Biochemist: The target is the lactose-specific phosphotransferase enzyme IIA component from Mycoplasmatota: MENKIEQHCFEIISFSGGAKALFLEAVDLAMEFKFEEAAAKIKEGKDILKQGHQAHAELLTMDVNGEMPHMPLLLVHAEDQFMSSEDALTLANKTLKLMKVISEKLK

The starting design is an 81-residue minibinder: GRSFAELTDEEALEFLVRVVRSSPAVRRALIDGDFDAMREAAKEIAERGYSPDEKLILAHALGSLSPREREELAARVERAQ

Co-folded model of the target and the binder:
């Protein structure tokens, strides 16, 4: 049972971290006015983050079922990484919108 | 750069080199950024008897390595043969 909890924690960390890297690449691409490439990176990152959501949902189900007797530090780190990746997604989307507006005003 | 501050602990980096050399799944996840390997790496890490500190080092690496940090880790793995 604890191995399964830790497995899901590492899954959340890995998928969320991988997704965040893609969202940060999208920010860089948007700042270079490469809008199609930025959007593709955001889409790829969202698909990867979905797997982190799946592992997160499994942990929530275990918690509701009373299979989670405490909150280990590894779980706290997994939640932090998950939230950080969701914030990076939001920022990437906003950066893309901003750079599109800037591009139109520079024409 | 700023990314290396969290990997400047030589003992943590030596530990990561050892794990990468002993686990193809962790190598693919950490060095190659291979998303298909991440589930296998997570399962393997959870099943091995790493200490709490070692697990946190692995978690930080899996979640936070930049492309440059991956290149540095890979270079160390090659030199450590």

How does it sit?

Structural biologist: Every structure and binding outcome here comes from computation rather than experiment. Binder helices 3 and 4 lie against a helical face of the target. The binder's A42, I45, K55 and A59 surround target F10, while M38 rests against target S14 and F15. Binder R39 and K55 form salt bridges with target E11 and E6, respectively.

Biochemist: Call the best design so far the parent. Does the binder mutation A59Q strengthen its binding?

Structural biologist: No, predicted binding gets weaker. On helix 4, glutamine keeps alanine's contact with target F10 and reaches L74 and H77, but binder K55 and L56 lose their packing against target E6 and L73. The longer side chain may crowd its helix away.

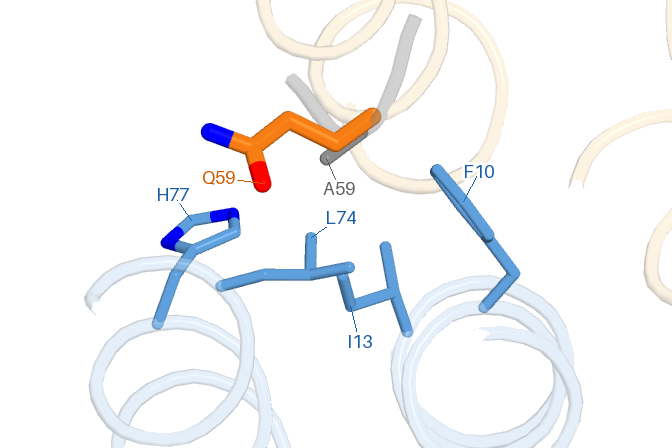
A59Q with target F10, I13, L74 and H77, showing the old side chain in gray, the new in orange and target residues in blue. Dashes in these pictures mark polar contacts in a single prediction; a bond that most other predictions lack is treated as absent in the text.

Biochemist: Would G33N/A59Q be worth keeping?

Structural biologist: No, modelled binding declines. In a binder loop, N33 grazes target G18, where glycine had no steady contact. Q59 trades target F10 for I13, L74 and H77, and the same neighbouring packing disappears, again suggesting crowding.

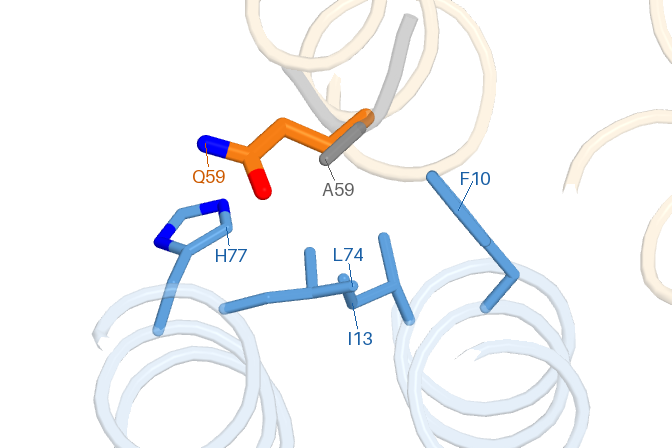
A59Q with target F10, I13, L74 and H77.

Biochemist: How would you characterise G33N/L56H?

Structural biologist: Favourable: predicted binding improves, and this mutant becomes the parent. N33 brushes target G18 and A21, while histidine on helix 4 keeps leucine's contact with target L73. These small contact changes don't explain the gain, and neither mutation can be credited alone.

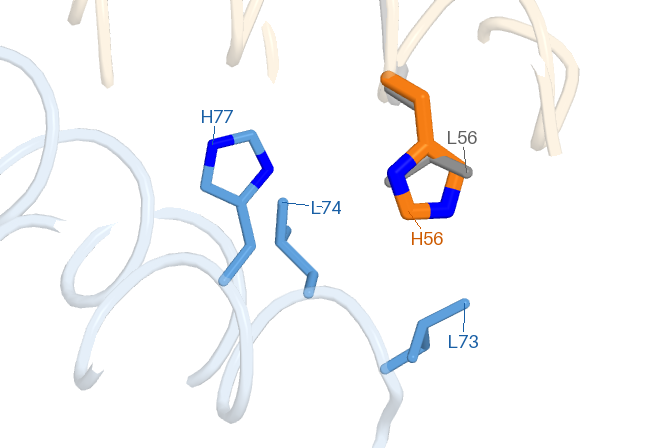
L56H with target L73, L74 and H77.

Biochemist: Is K43R likely to make the binder stickier?

Structural biologist: No, binding is predicted to stay about the same, so the parent stands. Both long, positive side chains lie against target Q7 from helix 3. Binder H56 loses its packing with target L73, at no evident cost.

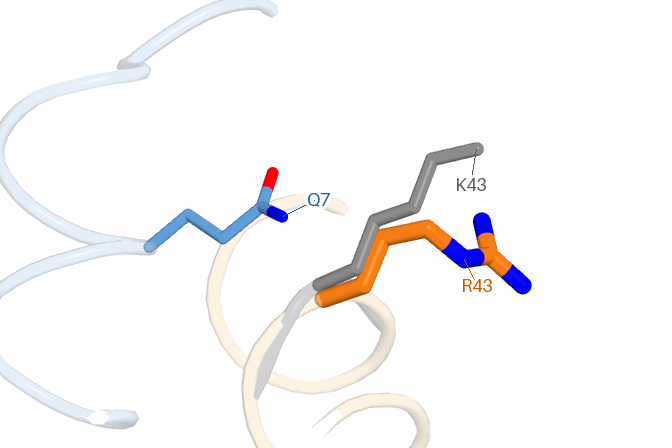
K43R with target Q7.

Biochemist: If the parent acquires F35P, which way does binding move?

Structural biologist: Upward, by prediction, and P35 is carried forward. Phenylalanine touches target G18, L22 and I48, whereas proline keeps only I48. However, binder N33 now settles against target G18 and hydrogen-bonds to its backbone, and binder A59 gains target I13. Removing the bulky ring may let the loop approach, and proline often suits the start of a helix, as here in helix 3.

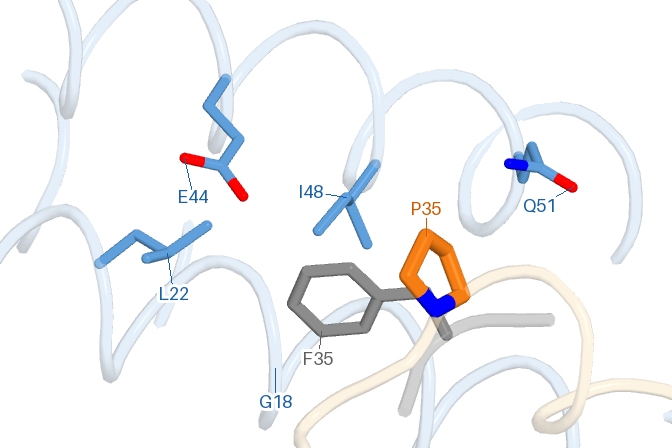
F35P with target G18, L22, E44, I48 and Q51.

Biochemist: Does K43R/L65Y raise, lower or preserve binding?

Structural biologist: It raises computed binding, and both mutations join the parent. R43 still meets target Q7, and loop residue Y65 only skims target A21, as leucine does. The gains lie nearby: binder S64 hydrogen-bonds to target Q81, and binder P67 meets target A21. Since K43R alone is neutral on an earlier parent, tyrosine may be reshaping the loop, though no mutant isolates it.

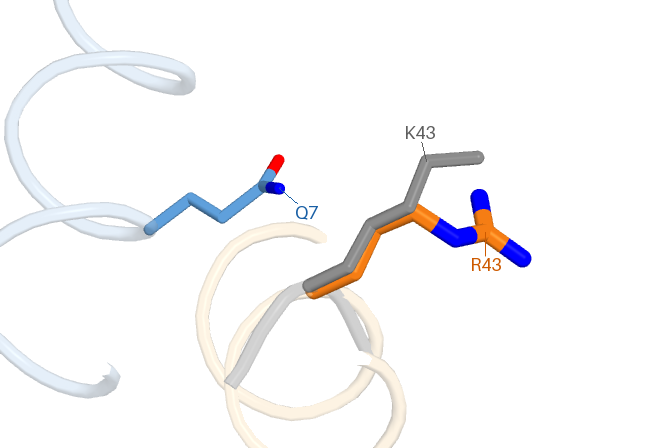
K43R beside target Q7.

Biochemist: Does I45R/Y65M strengthen binding?

Structural biologist: No, predicted binding gets far weaker. Arginine on helix 3 still touches target F10, but puts a charge where isoleucine offers a hydrophobic surface. M65 loses the faint contact with target A21, and binder R39 swaps packing against target E11 for a hydrogen bond to Q51. Binder L58 gains target F10 without rescuing the mutant. Either mutation could be responsible.

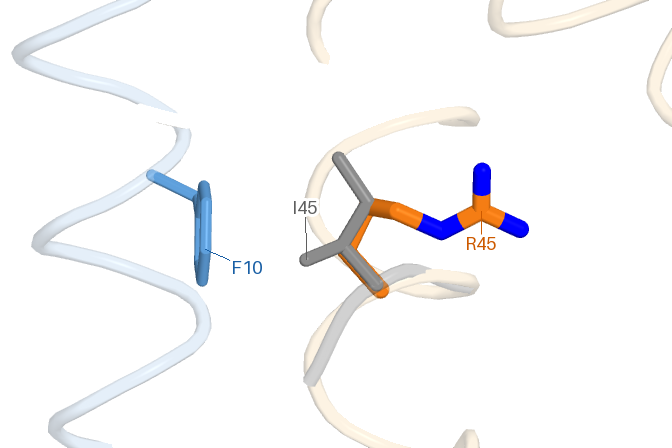
I45R with target F10.

Biochemist: Would I45F/E47I be worth adopting?

Structural biologist: No, modelled binding declines. F45 keeps target F10, while position 47, also on helix 3, has no steady contact either way. Binder A46 loses target E6, and R39 again shifts from target E11 packing to a Q51 hydrogen bond. Perhaps the larger ring nudges the helix, though E47I may contribute.

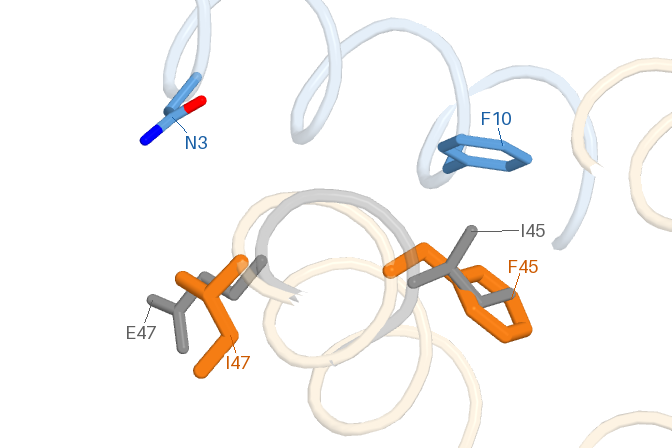
I45F/E47I with target N3 and F10.

Biochemist: What is the effect of H56L/R70L?

Structural biologist: Unfavourable: predicted binding suffers. From helix 5, R70 hydrogen-bonds to the backbone of target G17, which leucine's side chain cannot do. Binder P67 also loses target A21 and E25, and position 56 gives up a light touch on target H77. I suspect helix 5 loses an anchor, but the two effects aren't separated.

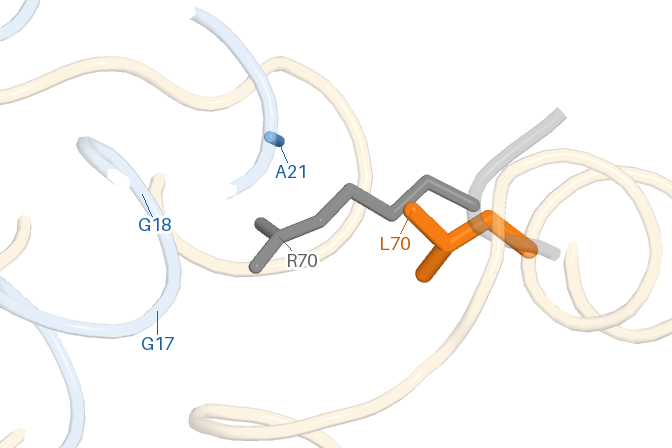
R70L with target G17, G18 and A21.

Biochemist: Is G63H likely to make it stickier?

Structural biologist: No, it is expected to be less sticky. G63 on helix 4 hydrogen-bonds through its backbone to target Q81. Histidine reaches target S16, G17, K20 and Q81, with hydrogen bonds to Q81 and S85. Yet binder S64 loses its bond to target Q81, and P67 leaves target A21 and E25. The added bulk seems to cost the neighbours more than it earns.

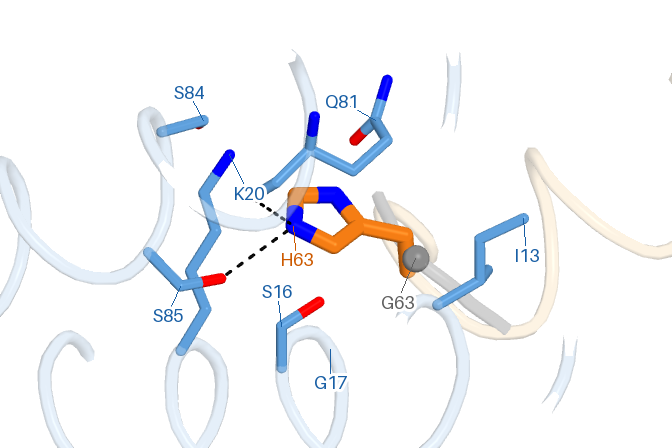
G63H with target S16, G17, K20, Q81 and S85.

Biochemist: Where would K55S/R70F move binding?

Structural biologist: Sharply downward, in the prediction. K55 on helix 4 pairs its charge with target E6 and lies against F10, while short serine scarcely reaches either. F70 loses the bond to target G17, and those same S64 and P67 contacts vanish. Losing polar anchors at both ends probably outweighs the new contacts of binder R39 and L62 with target Q51 and F10.

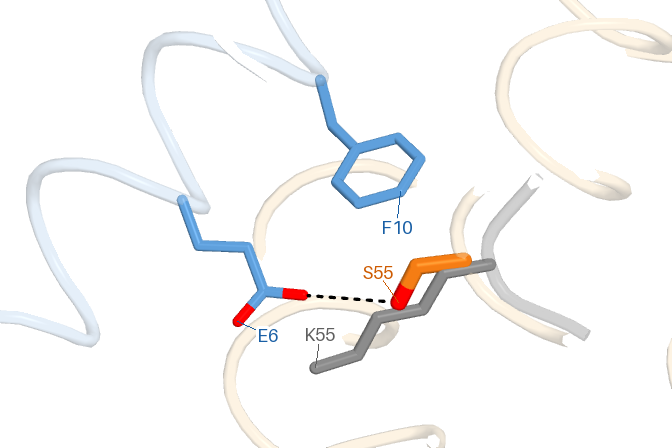
K55S with target E6 and F10.

Biochemist: Does N33L/M38A raise, lower or preserve binding?

Structural biologist: It greatly lowers computed binding. Leucine lacks the amide with which N33 bonds to the backbone of target G18, and only grazes G18 and A21. On helix 3, alanine keeps target F15 but loses methionine's reach to S14. Both losses plausibly matter.

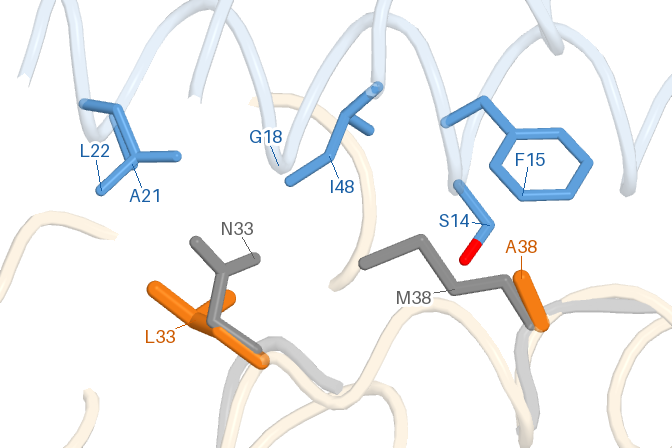
N33L/M38A with target S14, F15, G18 and A21.

Biochemist: Does N33T/P35L strengthen binding?

Structural biologist: No, predicted binding is much weaker. T33 still rests against target G18, but without the hydrogen bond. L35 adds target F15 and Q51 to I48, while binder R39 trades target E11 packing for a bond to Q51. Extra packing apparently cannot replace the fit of asparagine and proline.

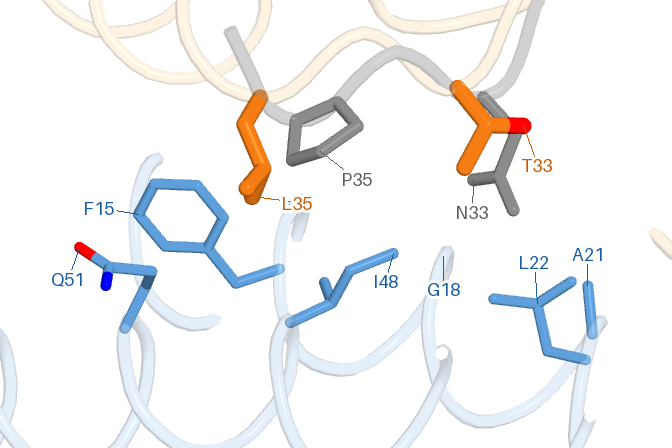
N33T/P35L with target F15, G18, I48 and Q51.

Biochemist: Would N33S/A59Y be worth keeping?

Structural biologist: No, modelled binding declines steeply. Serine loses the bond to target G18 and only brushes L22, E44 and I48. Tyrosine spreads from target I13 onto F10, L74 and H77, and binder M38 gains target I48. As with glutamine, bulk at 59 may disturb the seating, although the lost bond could also explain the drop.

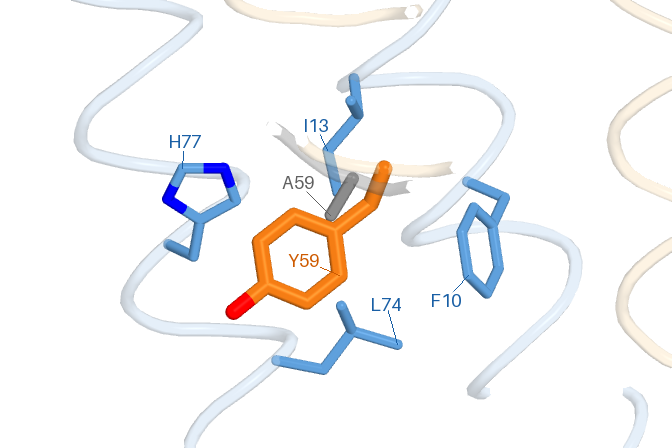
A59Y with target F10, I13, L74 and H77.

Biochemist: How would you characterise N33G/M38Q?

Structural biologist: Very unfavourable: predicted binding suffers badly. Glycine gives up all steady contact with target G18. Glutamine keeps methionine's contacts with target S14 and F15, but its polar tip may suit that aromatic ring less well. Their shares of the loss are unclear.

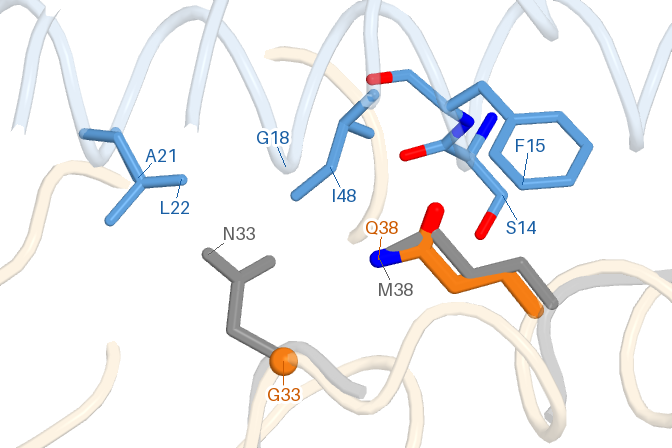
N33G/M38Q with target S14, F15 and G18.

Biochemist: Is A29Y/G63D likely to make the binder stickier?

Structural biologist: No, it is predicted to be far less sticky. In the parent, A29 on helix 2 grazes target S14, and the G63 backbone bonds to target Q81. The mutant cannot be placed reliably on the target, so its contacts are unknown, and crowding at these small residues is only a guess.

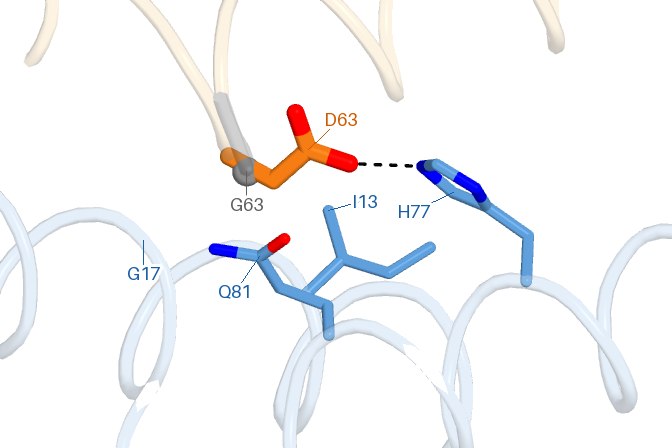
G63D with target I13, G17, H77 and Q81.

Biochemist: Which design comes out best overall?

Structural biologist: The parent carrying G33N/F35P/K43R/L56H/L65Y, with a confidently modelled interface and far better predicted binding than the start: GRSFAELTDEEALEFLVRVVRSSPAVRRALIDNDPDAMREAAREIAERGYSPDEKHILAHALGSYSPREREELAARVERAQ

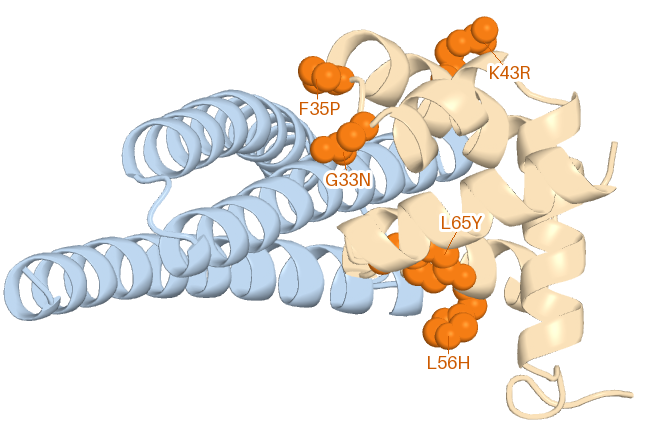
The whole final complex, with the target pale blue, the binder pale orange and side chains that differ from the start as orange spheres.

Biochemist: What does this target want from a binder?

Structural biologist: The predictions favour a snug nonpolar centre, with binder A42 and I45 on target F10, A59 on target I13, and M38 and L62 around target S14, M38 also covering F15. Long positive side chains flank it: K55 for target E6, and R39 for target E11 and E58. They also favour hydrogen-bond donors, N33 and R70, for the exposed backbone at target G18 and G17, with compact P35 against target I48, and small G63 and S64 bonding to target Q81.

They disfavour bulk at binder positions 35, 59 and 63, even when it adds contacts. Replacing binder N33, M38, I45, K55 or R70 also looks best avoided, though that evidence comes from paired mutations.